# Designing a minibinder for a DUF86 protein

The target is a DUF86 domain-containing protein from Oceanospirillales.

Target sequence: MRDEAYEQQIETIQQEMLAVLDELRQDLGQWKYRDLLAAQRALQVVIESLVRFSRYTYQQKYNVTASKSRQGLDGLLNHGDLSEAQHTLASKMIGFRNVLVHDYLDVNRKIVESIISSNMYSEIKSITDHLKRLL

Starting binder: GLSLEKLARILAFYAWMAAPAVSYVLRLLAEGRITPAELRKLVPEVIEQTRRWFLRAVALGLDDLDDDLDDDDRRRRRRRRRRRR

A model of the two together, with the target as the first chain:
Amino acid sequence: MRDEAYEQQIETIQQEMLAVLDELRQDLGQWKYRDLLAAQRALQVVIESLVRFSRYTYQQKYNVTASKSRQGLDGLLNHGDLSEAQHTLASKMIGFRNVLVHDYLDVNRKIVESIISSNMYSEIKSITDHLKRLL
Amino acid sequence: GLSLEKLARILAFYAWMAAPAVSYVLRLLAEGRITPAELRKLVPEVIEQTRRWFLRAVALGLDDLDDDLDDDDRRRRRRRRRRRR
């Protein structure tokens, strides 16, 4: 049975963090240290929201509980629910989230800025909306 | 395990992160927001960062970029089961 409150909770926090990232993107080149920290945290939360939504979608459609970030995405790809392009982007963003969690003292500022500058994070909402339509 | 496929996948990911960052730094130069001297410093720093992340991933045996996400979902599932009873 679908948990619409959980779906809305994920979508709300994702939208809030994407708005933070959009503001930070407008201020690239003028970041203080606190803006870099906010960018890293907002990216982490946005990526986590997609991971959780993909696990939820996979469990709802196929009654399989994924224990790892990629298991939901791999399963959805194998069922034709995600395109190769969507799966590739999501997998790369998971990799970046792991860097932010495990190696945050070693994160090059220009790499974070490049992710924000490219607006690559906005595709996360597109993928989430796509998965929502499959429910 | 450290299969060649896993190493290639890890390498491809970290190389993929470097390219957009180098492109961004080059754009900053073209826009006059950094100097050529700053470019010559920033590009190697980006490449070295991705090399260090690659080597750390290999050393820790991280064959991909996953982690365990079960705890919150397990608690949520247990609460739903209790409510049904």

All structures and binding outcomes here are computed predictions, and none has been measured.

## 1. Positions 20, 50 and 76

Binder P20, T50 and R76, in helices 1, 2 and 3 respectively, only graze target S114, I111 and Y6. How do P to M at position 20, T to V at 50 and R to Y at 76 affect predicted affinity?

Result: Predicted affinity increases greatly, and this candidate becomes the parent. M20 packs against target I115, while V50 still grazes I111 and Y76 finds no stable contact. Replacing proline may both steady the helix and add hydrophobic contact, though no substitution is tested alone.

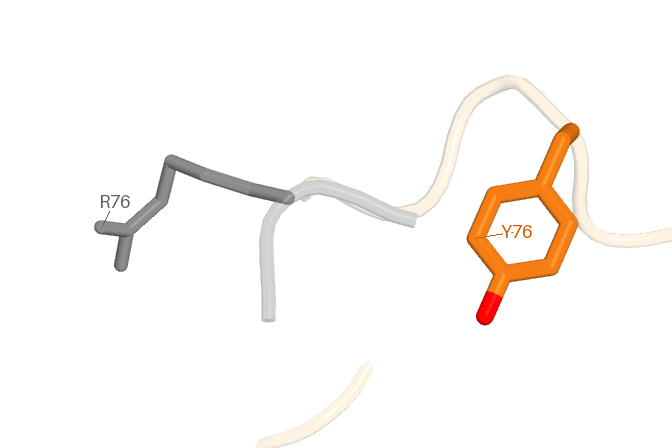
R to Y at position 76, with the old binder overlaid on the new pose and no target residue near enough to draw; close-ups show old side chains gray, new ones orange and target residues blue. Only one of the repeated predictions is pictured each time, with dashes for its possible hydrogen bonds; the discussion ignores those that don't recur across predictions.

## 2. Positions 16, 45 and 69

Binder W16 in helix 1 rests on target K92 and M120, E45 in helix 2 brushes N108, and L69 in helix 3 meets V51 and R55. What do W to I at position 16, E to S at 45 and L to F at 69 do to the modelled complex's strength?

Result: They weaken it greatly in the prediction, and the parent stays. No reliable placement emerges, so contacts cannot explain this, although losing tryptophan's broad surface is a plausible cost.

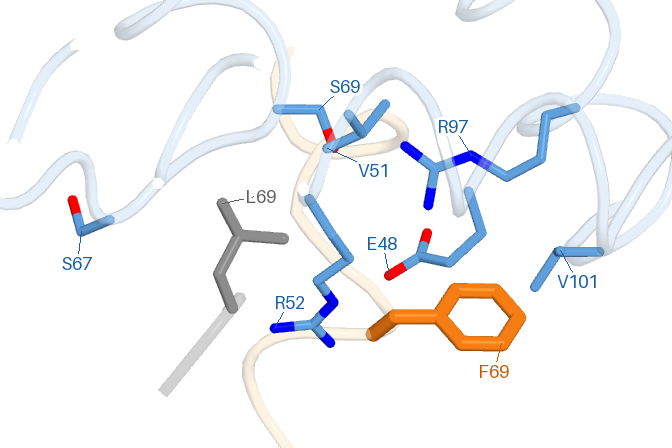
L to F at position 69, overlaid on the parent's pose near target V51, R52 and S69.

## 3. Positions 21, 24 and 69

Binder A21 lies against target I111. Nearby, Y24 hydrogen-bonds to target E113 and covers E113, S114 and S117, while L69 meets V51 and R55. Should we expect A to G at position 21, Y to R at 24 and L to I at 69 to boost predicted binding?

Result: No, expect a steep decline. G21 hardly reaches the target, R24 forms a salt bridge with E113 but leaves S117, and I69 trades V51 for S67. The charge pair apparently cannot offset the lost packing, and glycine may loosen the helix.

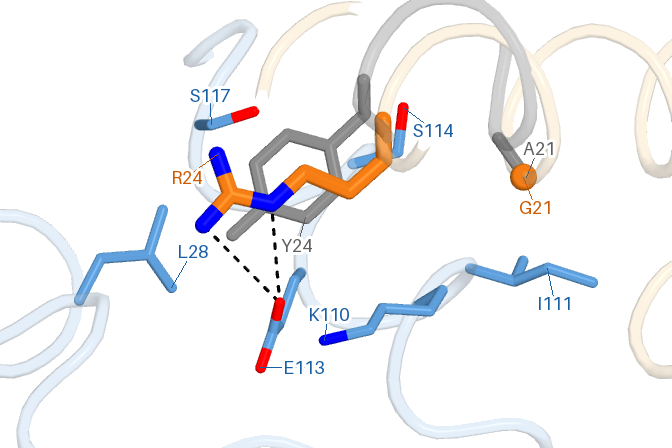
Y to R at position 24 and A to G at 21, beside target I111, E113 and S117.

## 4. Positions 21, 28 and 42

Binder A21 touches target I111, while binder L28 and L42 both lean on target K110. How do A to I at position 21, L to N at 28 and L to I at 42 affect predicted affinity?

Result: There is no discernible predicted effect, and the parent stays. I21 extends to target S114, N28 hydrogen-bonds to K110, and I42 preserves its packing. Position 28 seems to tolerate a polar group facing the lysine.

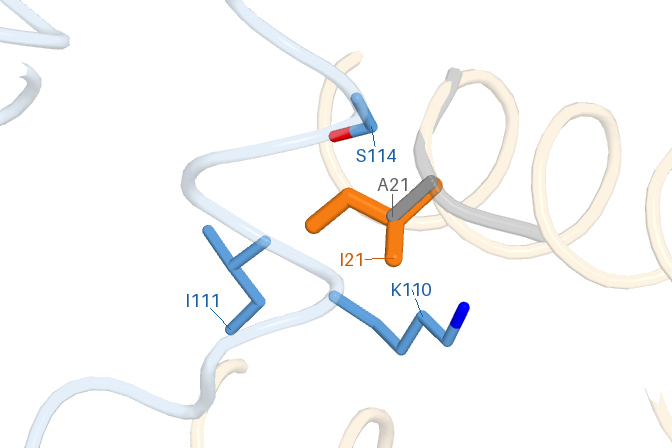
A to I at position 21, with target K110, I111 and S114.

## 5. Positions 13 and 20

In helix 1, binder F13 covers target K92, G95 and F96, and M20 meets I115. What do F to K at position 13 and M to S at 20 do to the modelled complex's strength?

Result: They weaken it sharply in the prediction. Neither new residue holds a contact, and the binder shifts. A charged chain and a small polar one probably make poor partners for this largely nonpolar surface.

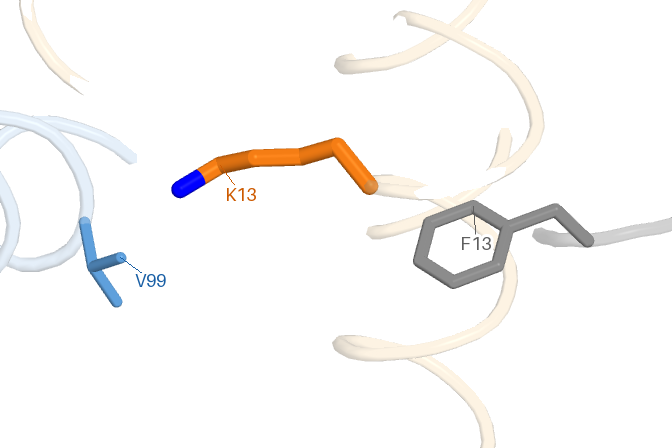
F to K at position 13, with the old binder overlaid on the new pose near target V99.

## 6. Positions 21 and 72

Binder A21 touches target I111, and D72 in helix 3 forms a salt bridge with target R52. Should we expect A to H at position 21 and D to Y at 72 to boost predicted binding?

Result: No, a large decline is predicted. H21 keeps I111 and hydrogen-bonds to S114, but Y72 loses the bridge, and binder V25 and V46 lose their packing. Either the missing charge or histidine's polar bulk could be responsible.

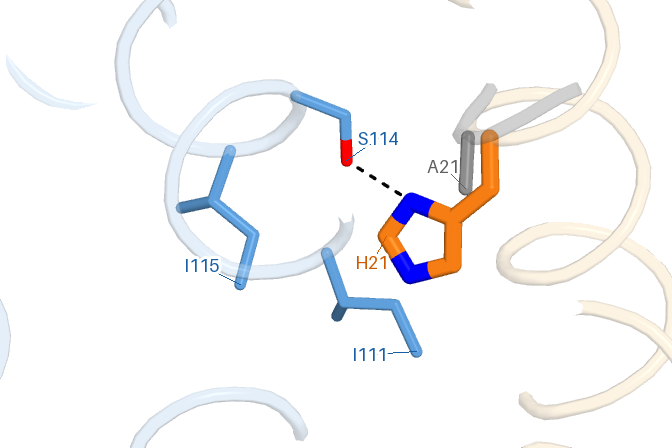
A to H at position 21, with target I111, S114 and I115.

## 7. Positions 24 and 72

Binder Y24 packs along target E113, S114 and S117, hydrogen-bonding to E113, and D72 pairs with target R52. How do Y to M at position 24 and D to E at 72 affect predicted affinity?

Result: Predicted affinity decreases greatly. M24 gives up the hydrogen bond and S117, while E72 only skims target R52. Glutamate retains the charge, so side-chain length may matter at 72.

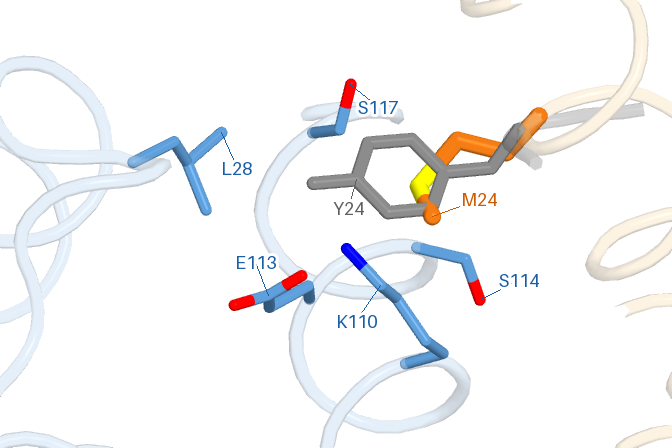
Y to M at position 24, with target E113, S114 and S117.

## 8. Positions 28, 49 and 67

Binder L28 leans on target K110, and loop residue D67 pairs with R97. In helix 2, Q49 hydrogen-bonds to the target backbone at D106, V107 and N108. What do L to I at position 28, Q to L at 49 and D to E at 67 do to the modelled complex's strength?

Result: They weaken it in the prediction. I28 stays on K110, but E67 loses the salt bridge. L49 still packs against the target loop, yet has no amide to bond with its backbone, a likely cost.

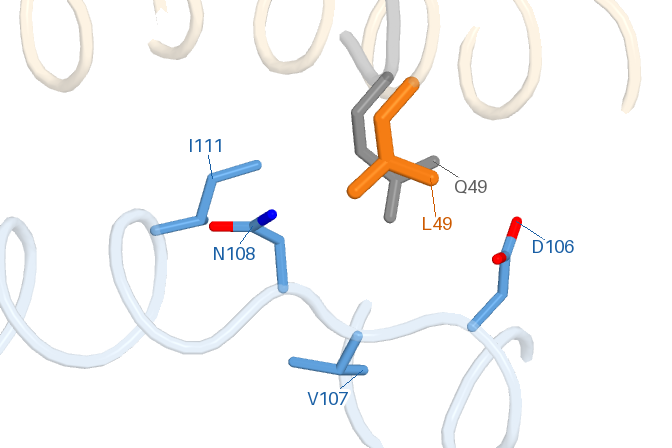
Q to L at position 49, with target D106, V107, N108 and I111.

## 9. Positions 13, 24 and 70

Binder F13 covers target K92, G95 and F96, Y24 hydrogen-bonds to E113, and D70 in helix 3 pairs with R55. Should we expect F to M at position 13, Y to F at 24 and D to L at 70 to boost predicted binding?

Result: No, expect a major decline, with a shifted pose. M13 retains only G95, F24 keeps its packing without the hydrogen bond, and L70 touches R55 without complementing its charge. Each loss could contribute.

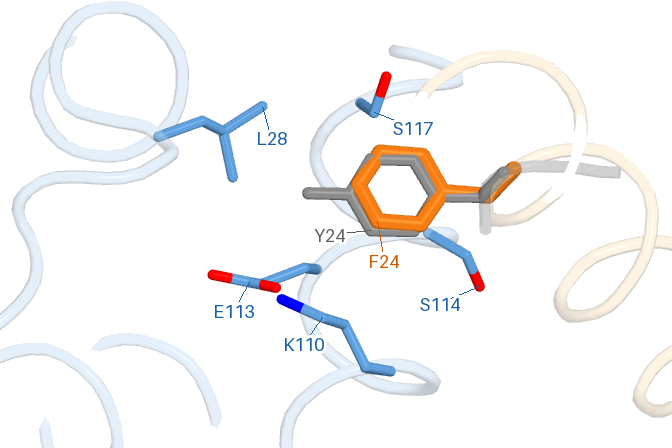
Y to F at position 24, with target E113, S114 and S117.

## 10. Positions 28, 49 and 50

Binder L28 rests on target K110, Q49 bonds to the backbone from D106 to N108, and V50 grazes I111. How do L to K at position 28, Q to K at 49 and V to N at 50 affect predicted affinity?

Result: Predicted affinity falls steeply, with no trustworthy pose from which to read contacts. Repulsion between binder K28 and target K110 is one possibility.

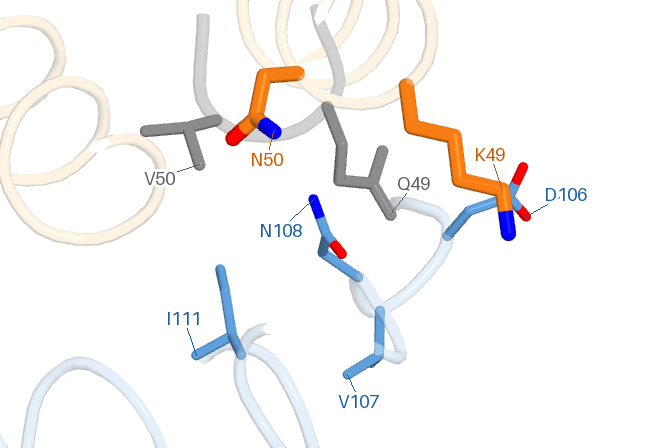
Q to K at position 49 and V to N at 50, with target D106, V107, N108 and I111.

## 11. Positions 28 and 73

Binder L28 rests on target K110, while D73 in helix 3 has no stable contact in the parent. What do L to E at position 28 and D to E at 73 do to the modelled complex's strength?

Result: They strengthen it in the prediction, and this candidate becomes the parent. E28 keeps the packing and adds a salt bridge to K110, despite the like charge of target E113 nearby. The longer E73 reaches target R52. Both charge pairs plausibly help, though their shares are unknown.

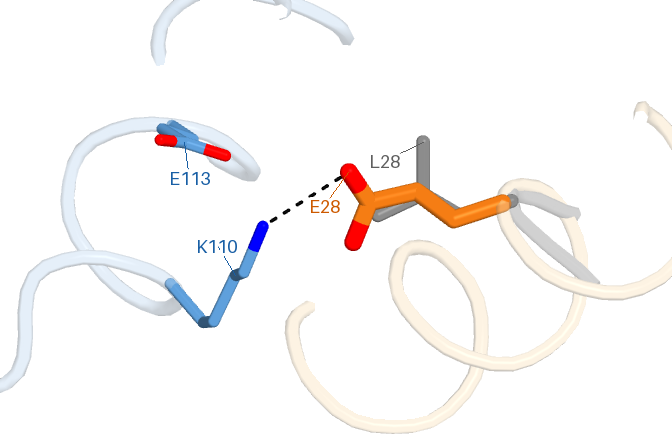
L to E at position 28, with target K110 and E113.

## 12. Positions 25 and 70

Binder V25 in helix 1 sits against target K110, and D70 pairs with R55. Should we expect V to Y at position 25 and D to Q at 70 to boost predicted binding?

Result: No, a large drop is predicted. Y25 hydrogen-bonds to target E113 and the K110 backbone, but binder E28 loses its salt bridge and Q70 merely brushes R55. The new hydrogen bonds seem a poor exchange for those charge pairs.

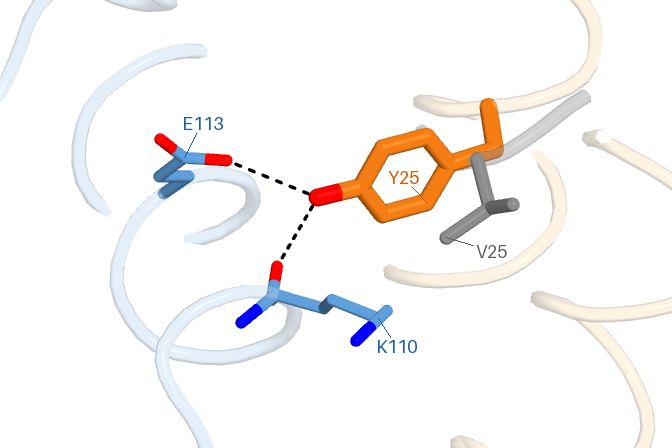
V to Y at position 25, with target K110 and E113.

## 13. Positions 24 and 84

Binder Y24 engages target E113, S114 and S117, while R84, near the end of helix 3, has no stable contact. How do Y to I at position 24 and R to Y at 84 affect predicted affinity?

Result: Predicted affinity decreases greatly. I24 touches target S114 and S118 but leaves E113, and Y84 remains unengaged. Position 24 is the likelier cause, since isoleucine lacks tyrosine's reach and hydroxyl.

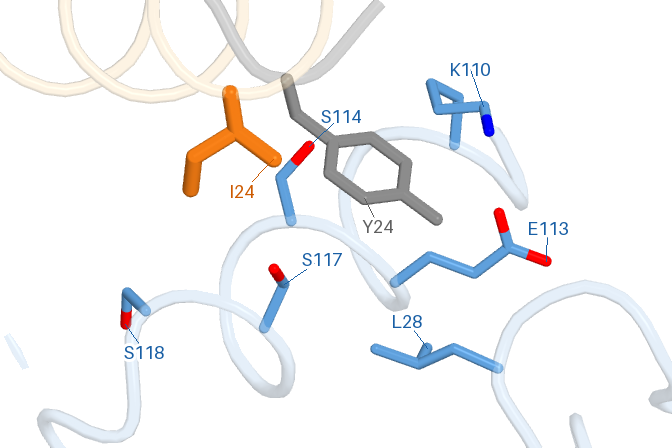
Y to I at position 24, with target E113, S114, S117 and S118.

## 14. Positions 49, 64 and 72

Binder Q49 bonds to the backbone of target D106 and N108. Loop residue D64 pairs with target R70 and makes a backbone hydrogen bond to N98, while D72 pairs with target R52. What do Q to E at position 49, D to K at 64 and D to A at 72 do to the modelled complex's strength?

Result: They weaken it severely in the prediction. E49 keeps the N108 bond but loses that to D106, and K64 and A72 disengage. Removing acidic partners from the target's arginines probably contributes.

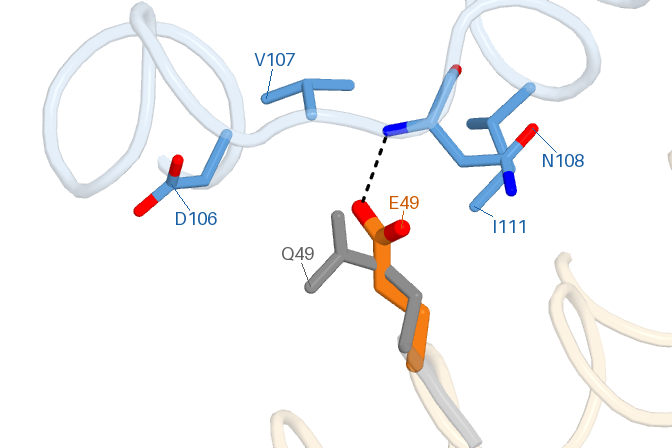
Q to E at position 49, with target D106, V107, N108 and I111.

## 15. Positions 45 and 66

Binder E45 brushes target N108, and loop residue D66 forms a salt bridge with K68. Should we expect E to L at position 45 and D to T at 66 to boost predicted binding?

Result: No, expect a decline. Neither replacement holds a contact, and binder Q49 loses its bonds to the target backbone. Both the missing charge pair and this disturbance may matter.

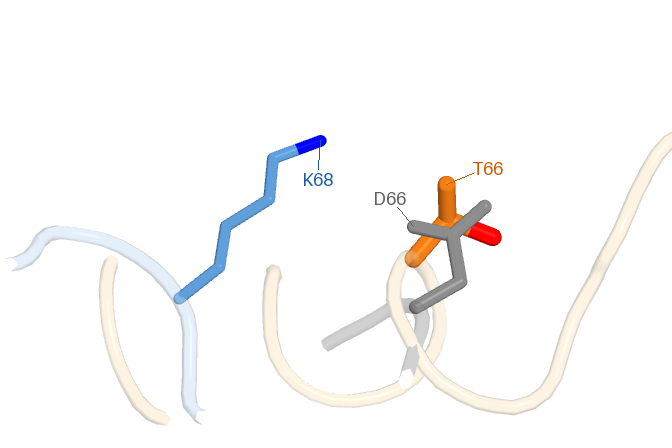
D to T at position 66, with target K68.

## 16. Positions 27 and 69

Binder R27 in helix 1 grazes target S117. L69 packs against target R55, A66, S67 and K68, sharing a backbone hydrogen bond with S67. How do R to Y at position 27 and L to G at 69 affect predicted affinity?

Result: Predicted affinity decreases, and the parent stays. Neither new residue engages the target. Glycine removes the leucine's packing and may destabilize helix 3.

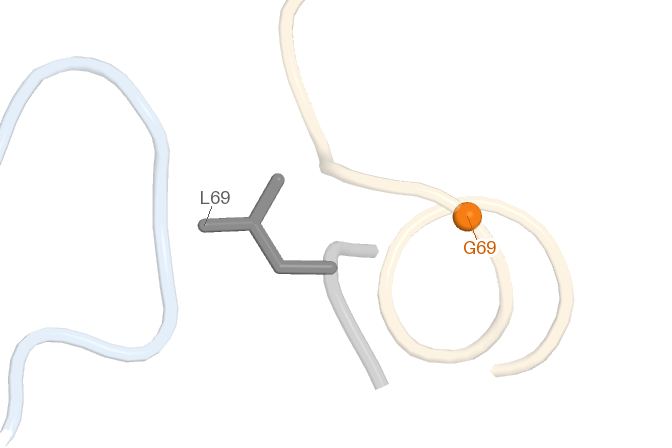
L to G at position 69, with the old binder overlaid on the new pose and no target residue near enough to draw.

## What the predictions favor

Candidate 11 is the best overall, with a confidently modelled interface and far stronger predicted binding than the start. It carries M20, E28, V50, E73 and Y76.

Final binder: GLSLEKLARILAFYAWMAAMAVSYVLRELAEGRITPAELRKLVPEVIEQVRRWFLRAVALGLDDLDDDLDDDERRYRRRRRRRRR

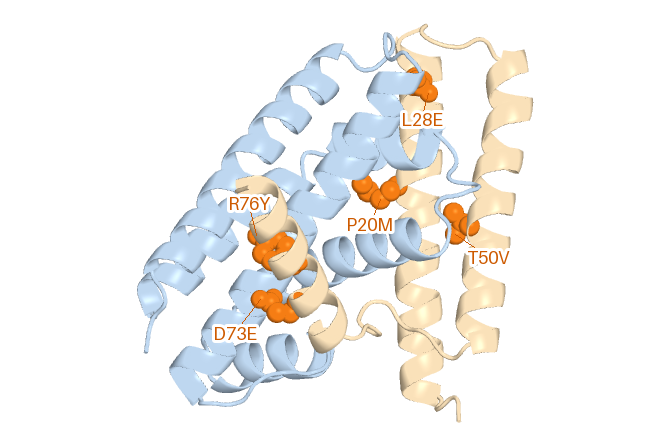
The final complex, with the target pale blue, the binder pale orange and side chains that differ from the start as orange spheres.

Because substitutions always come in groups, preferences at single positions are inferences. Along binder helix 1, the predictions favor large hydrophobic residues at 13, 16 and 17 against the target surface around K92, F96 and M120, and a nonpolar residue at 21 against I111. Methionine at 20 accompanies the largest gain, though it has no steady contact in the final model. Position 24 appears to need tyrosine's ring and hydroxyl together, and 28 suits glutamate facing target K110.

In helix 2, glutamine at 49 bonds to the target's loop backbone, while W53, never varied, covers target V99, V107 and I111. Further along, the predictions favor leucine at 69 among acidic residues: binder D64 for target R70, D66 for K68, D70 for R55, and D72 and E73 for target R52.

They disfavor trimming the aromatic side chains, introducing glycine into helices, placing lysine opposite the target's basic residues, and removing or lengthening an aspartate that already makes a salt bridge.